The target is a bacterial nucleotidyltransferase: MAEKALATLKELAFLEDPSPVERDAAIQRFEYTFEAFWKALQAYLREKEGLEGASPKGVIRLAREVGLLRDEEARLALGMVDDRSLTVHTYNEPLARAIFRRLPDYARLMEQVLGRLRR

The starting antibody Fv, with its heavy chain (HC) and light chain (LC) each numbered sequentially, is: VH: QVQLVQSGGEVKKPGASVKVSCKASGYTFNNFEISWVRQAPGQGLEWMGWIDPDDGYTNYEQKFQGRVTMTTDTSTGTAYMELRSLTSDDTAVYYCARNPTRPYALDGYGGMDVWGQGTTVTVSS VL: DIQLTQSPDSLAVSLGERATINCKSSQSLYFTGFRGNALAWYQQKPGQPPKLLIYWASTRASGVPDRFSGSGSGTDFTLTISSLQAEDVAVYYCQQSLSEPYTFGGGTKVDIK

A model of the two together, with the target as the first chain:
């Protein structure tokens, strides 16, 4: 689920000069990909570590505590939580451009972490 | 207006505890970390730790581990810092300050942009 | 923990002259995820809380006069007051926000010569 959503996000996240339509689609794909990602992380922590995270922030903080995420990775992942909460306002064009600019780093992070969950 | 208003100054004896309050207004309380910073007379700023009101997560500076408890009451928008087993070395002004947890600058702030007025705690025998 | 060393400890500058304050970090403050440096500068006047001047190393906070500027990257950072005014007499602190705990520099006192 998360890996399939991530593939769709990657189709658009690395565009150098996206149209407004491509940017909006990329942000929508980020919404779905992040939701699937943090739930995959939640399931992993429950199954492999016996830990319950009830929220995206809680899950990310637990992943840092057990060593699944490095400090800088956890801070970047918390940035995804914040941007996810702001996507309802992306008809604000400066905000939409700011979020889009961060999507390449978000996509790379989610890919690396999902790869760790398969191990 | 965004502001943080702290409880009044206190005089304590060694071995006692102090609990300082920090009432936030003018913004969404859960969206920002609250840091606690102290300043001994004539000294620099010392970061004590922070709390995220959204999930209650705390991170304390090592020297305060075991002596400090930071909490929030999200229904009133109030942060609290309790420091236990006081010594004269704890005589200081204690500040609360708002800082973004976010590594990105969506609001344009990567630092502590709003500070409380300070609470003087004096520890003397 | 990341340590910040400020220099000088104190500085006396004539009105209208340039004041330069340095902050050196024990490790790089560049945050690759957001392509910026997690360094802030604060001004503190006697009896007052600190006031944020600069964040992300070089971005002025709202309401801060143009004479205040921040520069540097990685481990070496500078706060410059291009033309010192009487109201700029204060202690200045740098602070990193890359990694918890968010540490401060030791401060630099700026006075009028």
């Amino acid at each position: 689920m998360a890996e399939k959503a991530l593939a769709t996000l990657k189709e658009l996240a690395f565009l150098e000069d996206p149209s407004p339509v491509e940017r909006d689609a990329a942000i929508q794909r980020f919404e779905y990909t992040f939701e699937a990602f943090w739930k995959a992380l939640q399931a992993y922590l429950r199954e492999k570590e016996g830990l319950e995270g009830a929220s995206p922030k809680g899950v990310i903080r637990l992943a840092r505590e057990v060593g699944l995420l490095r400090d800088e990775e956890a801070r970047l992942a918390l940035g995804m939580v914040d941007d996810r909460s702001l996507t309802v306002h992306t008809y604000n064009e400066p905000l939409a451009r700011a979020i889009f600019r961060r999507l390449p780093d978000y996509a790379r992070l989610m890919e690396q972490v999902l790869g760790r969950l398969r191990r | 207006q965004v502001q943080l208003v702290q409880s009044g100054g206190e005089v304590k004896k060694p071995g006692a505890s102090v609990k300082v309050s920090c009432k936030a207004s003018g913004y969404t309380f859960n969206n920002f970390e609250i840091s606690w910073v102290r300043q001994a007379p004539g000294q620099g700023l010392e970061w004590m730790g922070w709390i995220d009101p959204d999930d209650g997560y705390t991170n304390y500076e090592q020297k305060f581990q075991g002596r400090v408890t930071m909490t929030t009451d999200t229904s009133t928008g109030t942060a609290y810092m309790e420091l236990r087993s006081l010594t004269s070395d704890d005589t200081a002004v204690y500040y609360c300050a708002r800082n973004p947890t976010r590594p990105y600058a969506l609001d344009g702030y990567g630092g502590m942009d709003v500070w409380g007025q300070g609470t003087t705690v004096t520890v003397s025998s | 923990d990341i340590q910040l060393t400020q220099s000088p400890d104190s500085l006396a500058v004539s009105l209208g002259e340039r004041a330069t304050i340095n902050c050196k970090s024990s490790q790089s403050l560049y945050f690759t995820g957001f392509r910026g440096n997690a360094l802030a500068w604060y001004q503190q006047k006697p009896g007052q809380p600190p006031k944020l001047l600069i964040y992300w190393a070089s971005t002025r906070a709202s309401g801060v006069p143009d004479r205040f500027s921040g520069s540097g990257s990685g481990t070496d950072f500078t706060l410059t007051i291009s033309s010192l005014q009487a109201e700029d007499v204060a202690v200045y602190y740098c602070q990193q926000s890359l990694s918890e705990p968010y540490t401060f520099g030791g401060g630099t006192k700026v006075d009028i010569k």

All structures and binding outcomes here are computer predictions, and none has been measured.

What happens when HC p.Tyr57Ile puts a branched aliphatic side chain into CDR-H2? Predicted binding is much weaker. In the parent, the best design so far, the tyrosine lies against target Arg61 and hydrogen-bonds to target Glu65. Isoleucine has neither a flat ring nor a hydroxyl, which may explain the loss, though the variant cannot be placed reliably on the target.

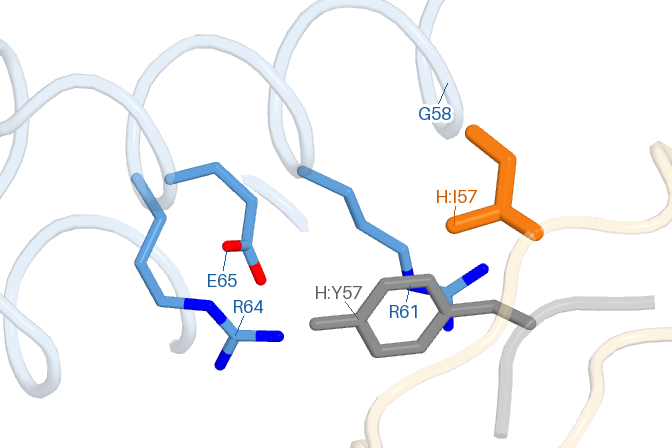
HC p.Tyr57Ile near target Arg61, Arg64 and Glu65, with the old side chain in gray, the new one in orange and target residues in blue. These views use one predicted model apiece and draw its polar contacts as dashes; the text counts only contacts that most of the models share.

How does a larger ring fare, with HC p.Tyr57Trp alongside HC p.Asp52Gln? Again, predicted binding is far weaker, and the pose is uncertain. HC Asp52 forms salt bridges with target Lys57 and Arg61, which neutral glutamine cannot do. Tryptophan is aromatic but lacks tyrosine's hydroxyl. Either mutation could be responsible.

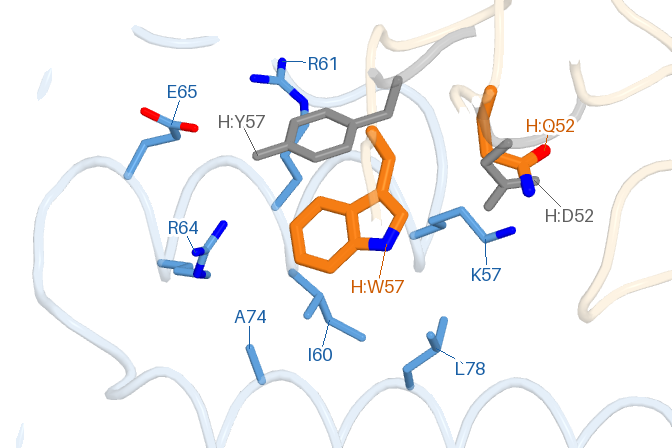
HC p.Tyr57Trp and HC p.Asp52Gln near target Lys57, Arg61, Arg64 and Glu65.

What about HC p.Trp50Val with LC p.Ser99Asp? The prediction is weaker binding, with no dependable structure. HC Trp50 rests against target Arg61, and valine offers much less surface. LC Ser99, in CDR-L3, only grazes target Asp71 and Arg75, so an aspartate there might be repelled by the former. The two effects cannot be separated.

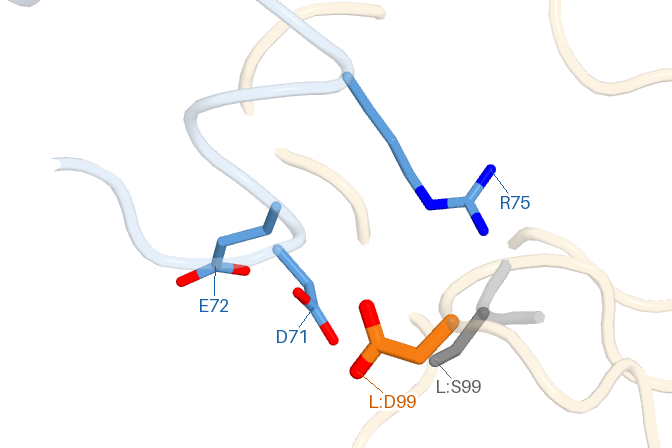
LC p.Ser99Asp beside target Asp71, Glu72 and Arg75.

Does it matter if HC p.Asp52Gly is combined with LC p.Phe34Trp? Predicted binding becomes much weaker. Glycine removes the carboxylate that pairs with target Lys57 and Arg61. In CDR-L1, tryptophan enlarges a ring already touching target Leu76 and Arg102. Without a trustworthy pose, it is unclear whether that bulk fits.

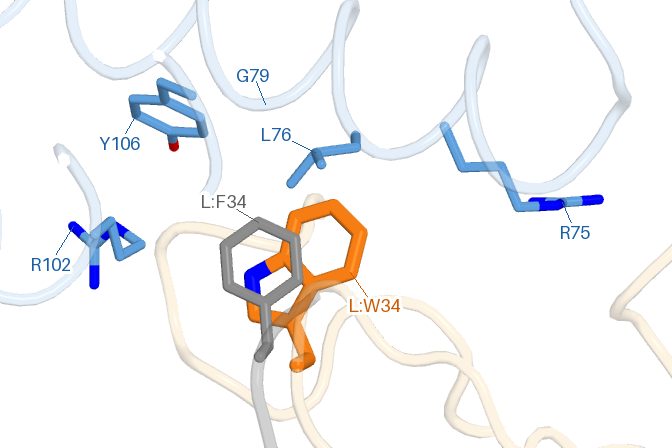
LC p.Phe34Trp among target Arg75, Leu76, Gly79, Arg102 and Tyr106.

What does HC p.Asp52Leu do alone? It makes predicted binding far weaker and leaves the complex poorly defined. Leucine resembles aspartate in shape but cannot form its salt bridges with target Lys57 and Arg61. Together with the glutamine and glycine variants, this suggests that the negative charge matters.

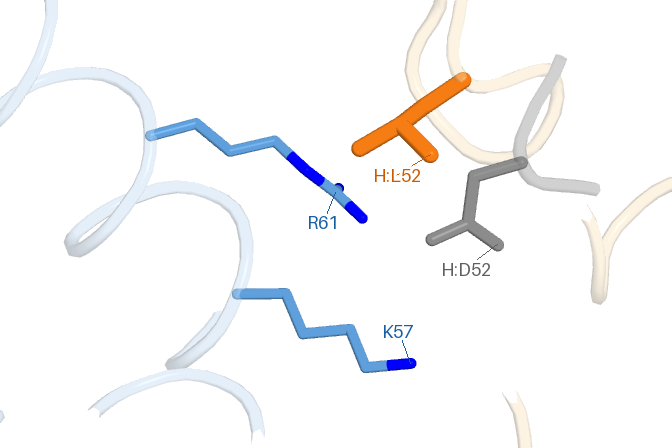
HC p.Asp52Leu facing target Lys57 and Arg61.

How do LC p.Phe31Leu and LC p.Tyr102Asn affect the design? Predicted binding is essentially unchanged, and the parent stays. LC Phe31 lies against target Glu72 and Arg75, while leucine keeps only Glu72. LC Tyr102 hydrogen-bonds to target Arg75, which asparagine merely brushes. HC Arg102 also stops packing against target Asp82. These contacts appear dispensable in this pose.

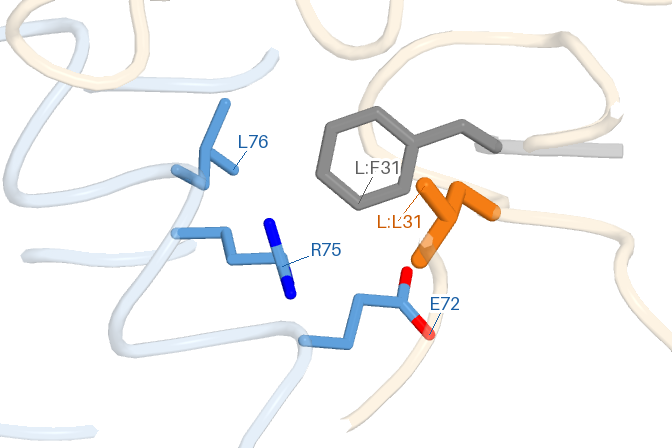
LC p.Phe31Leu near target Glu72, Arg75 and Leu76.

What follows from HC p.Thr101Gln with LC p.Arg35Glu? Binding is predicted to be weaker, and no reliable pose emerges. HC Thr101, in CDR-H3, has only slight contact with target Asp82, whereas LC Arg35 forms a salt bridge with target Asp105. Turning that attraction into repulsion is a plausible cause, although the longer glutamine may contribute.

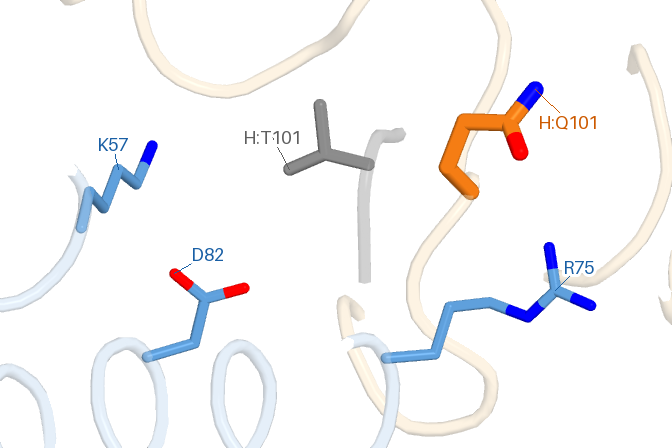
HC p.Thr101Gln near target Lys57, Arg75 and Asp82.

And if two acids arrive together, through HC p.Arg102Asp and LC p.Ser99Glu? Much weaker binding is predicted. HC Arg102 lies against target Asp82 and forms a salt bridge with it, and LC Ser99 sits near target Asp71. Each mutation could therefore set acid against acid, but the pose is too uncertain to confirm either clash.

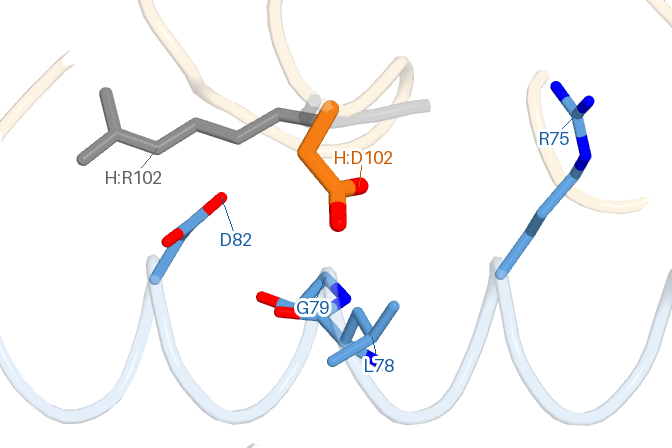
HC p.Arg102Asp near target Arg75, Leu78, Gly79 and Asp82.

What is the effect of HC p.Tyr57Arg with HC p.Tyr104Phe? Predicted binding is far weaker, with no settled placement. Arginine could in principle pair with target Glu65, but it also brings positive charge to the tyrosine's place beside target Arg61. Phenylalanine retains the CDR-H3 ring that meets target Arg102 and drops only the hydroxyl. Position 57 is the likelier culprit, though this is unproven.

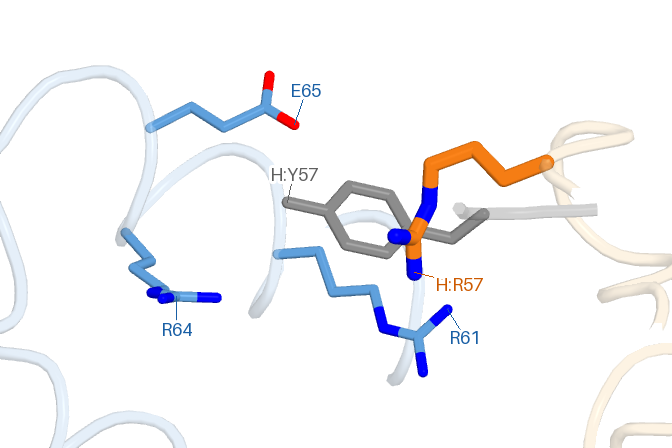
HC p.Tyr57Arg near target Arg61, Arg64 and Glu65.

How does a small polar ring compare, in HC p.Tyr57His? Predicted binding is weaker, though by less than with isoleucine, and the pose remains doubtful. Histidine might lie against target Arg61 yet fall short of Glu65. All the replacements at this position are consistent with a need for tyrosine's particular combination of ring, reach and hydroxyl.

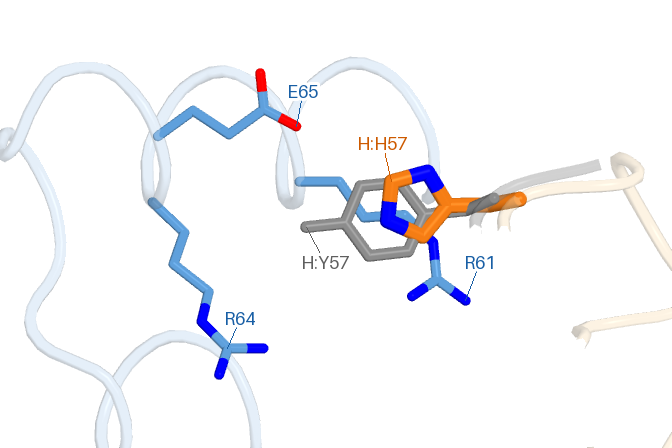
HC p.Tyr57His beside target Arg61, Arg64 and Glu65.

What comes of HC p.Asn30Thr together with LC p.Glu100Asp? Predicted binding is much stronger, and this variant becomes the parent. HC position 30, in CDR-H1, has no consistent target contact before or after. LC Glu100 forms a salt bridge with target Arg64. The shorter aspartate gives this up and makes a backbone hydrogen bond to target Asp71, despite their like charges.

The antibody also shifts on the target. HC Glu33 gains a salt bridge with target Arg75, HC Asp55 settles against target Lys57, and HC Tyr57 hydrogen-bonds to target Arg64, while LC Leu98 loses its backbone hydrogen bond to target Arg75. The gain probably reflects this rearrangement, and neither mutation can be credited alone.

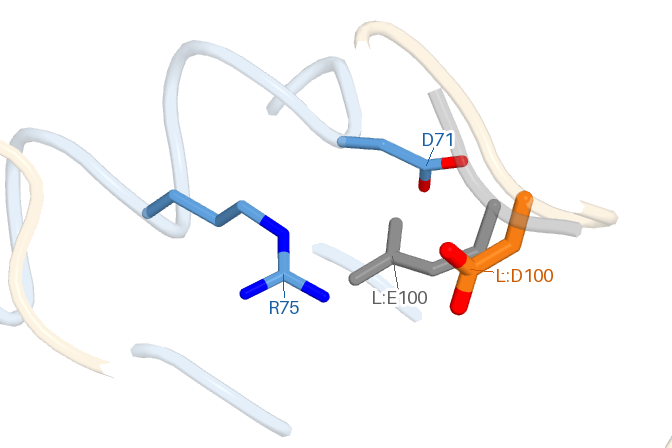
LC p.Glu100Asp near target Asp71 and Arg75, with the old binder laid onto the new pose.

What does LC p.Thr32Trp do in CDR-L1 of this parent? It gives stronger predicted binding and is carried forward. Threonine just reaches target Asp105, whereas tryptophan spreads across target Leu76, Asp105, Arg108 and Leu109. Its broad ring likely suits this helical surface by covering both the leucines and the nonpolar stems of the charged residues.

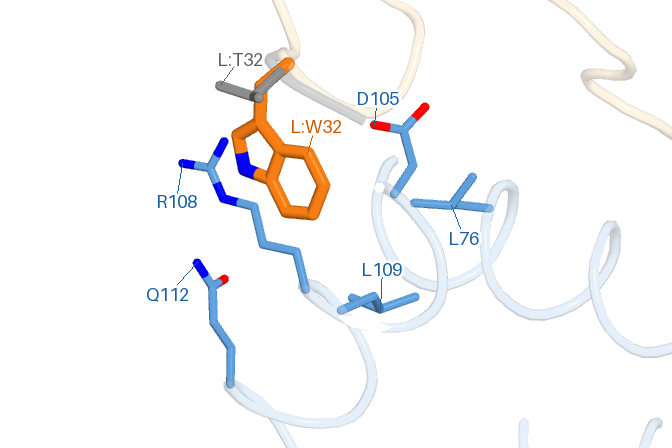
LC p.Thr32Trp among target Leu76, Asp105, Arg108, Leu109 and Gln112.

How about HC p.Asn59Leu with LC p.Ser99Thr? Predicted binding stays about level, so neither is kept. At HC position 59, both asparagine and leucine only skim target Arg64. LC Ser99 now hydrogen-bonds to target Asp71, and threonine trades that bond for packing against the same residue, apparently an even exchange.

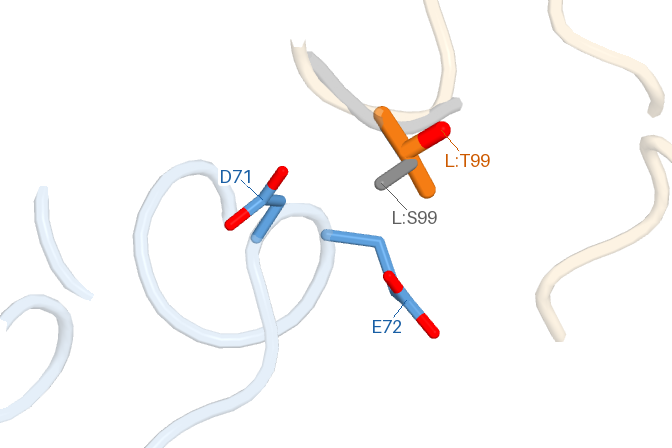
LC p.Ser99Thr next to target Asp71 and Glu72.

What if HC p.Pro103Ala and HC p.Tyr104Gly trim the side chains of CDR-H3? Binding is predicted to be stronger, and both mutations pass into the parent. The proline rests on target Arg75 and the tyrosine on target Asp83 and Arg102, while neither replacement keeps a steady contact. Instead, HC Arg102 comes to lie against target Arg75, and HC Asp107 gains salt bridges with target Arg101 and Arg102. A smaller, more flexible loop may let these neighbours reach their partners, though each mutation's share is unknown.

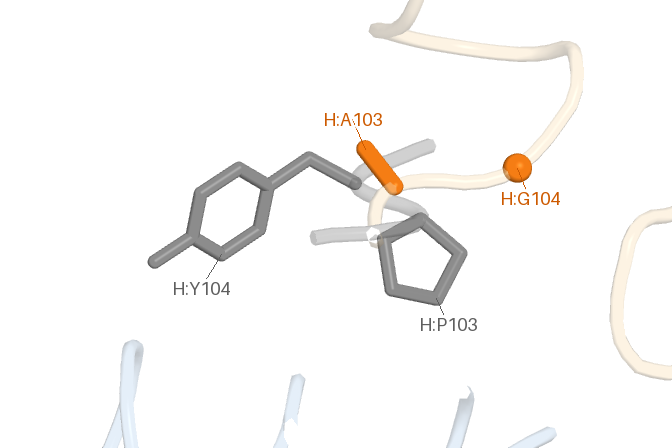
HC p.Pro103Ala and HC p.Tyr104Gly, with the old binder laid onto the new pose and no target residue close enough to draw.

What happens when LC p.Trp32Thr restores the original residue in this setting? Predicted binding is much weaker, and the tryptophan stays. Its coverage of target Leu76, Asp105, Arg108 and Leu109 shrinks to a glancing touch on Asp105, and the pose shifts. HC Glu33 loses its salt bridge and HC Pro100 its backbone hydrogen bond to target Arg75, and HC Arg102 leaves target Gly79. New backbone hydrogen bonds from LC Ser97 and Leu98 to target Arg75 do not compensate. The tryptophan thus seems to help hold the whole antibody in place.

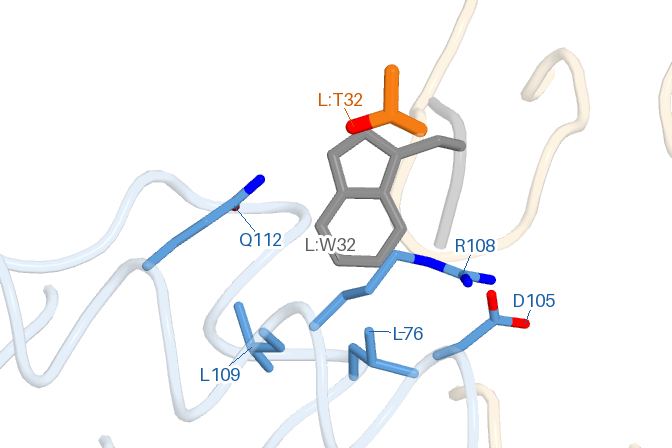
LC p.Trp32Thr near target Leu76, Asp105, Arg108, Leu109 and Gln112.

The best design overall carries HC p.Asn30Thr, p.Pro103Ala and p.Tyr104Gly, plus LC p.Thr32Trp and p.Glu100Asp. Its interface is confidently modelled, and its predicted binding is much stronger than the starting antibody's.

Its sequence is: VH: QVQLVQSGGEVKKPGASVKVSCKASGYTFTNFEISWVRQAPGQGLEWMGWIDPDDGYTNYEQKFQGRVTMTTDTSTGTAYMELRSLTSDDTAVYYCARNPTRAGALDGYGGMDVWGQGTTVTVSS VL: DIQLTQSPDSLAVSLGERATINCKSSQSLYFWGFRGNALAWYQQKPGQPPKLLIYWASTRASGVPDRFSGSGSGTDFTLTISSLQAEDVAVYYCQQSLSDPYTFGGGTKVDIK

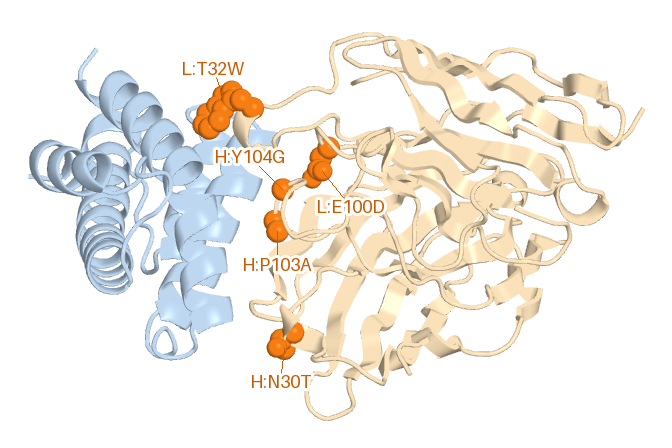
The whole final complex, with the target in pale blue, the binder in pale orange and side chains that differ from the start as orange spheres.

So what does this target want from a binder? The predictions favor acids facing its basic residues: HC Asp52, Asp54 and Asp55 at target Lys57 and Arg61, HC Glu33 at target Arg75, and HC Asp107 at target Arg101 and Arg102. They favor arginines at HC 102 and LC 35, opposite target Asp82 and Asp105. They also favor tyrosine at HC 57, spanning target Arg61, Arg64 and Glu65, and tryptophan at LC 32, over target Leu76 and Leu109. Small residues at HC 103 and 104 do well as a pair, as do HC Thr30 and LC Asp100.

The clearest things to avoid are neutralizing HC Asp52, replacing HC Tyr57 and shrinking LC Trp32. On the less certain evidence of paired mutations, the predictions also disfavor reversing either arginine's charge, shrinking HC Trp50 and placing an acid at LC 99.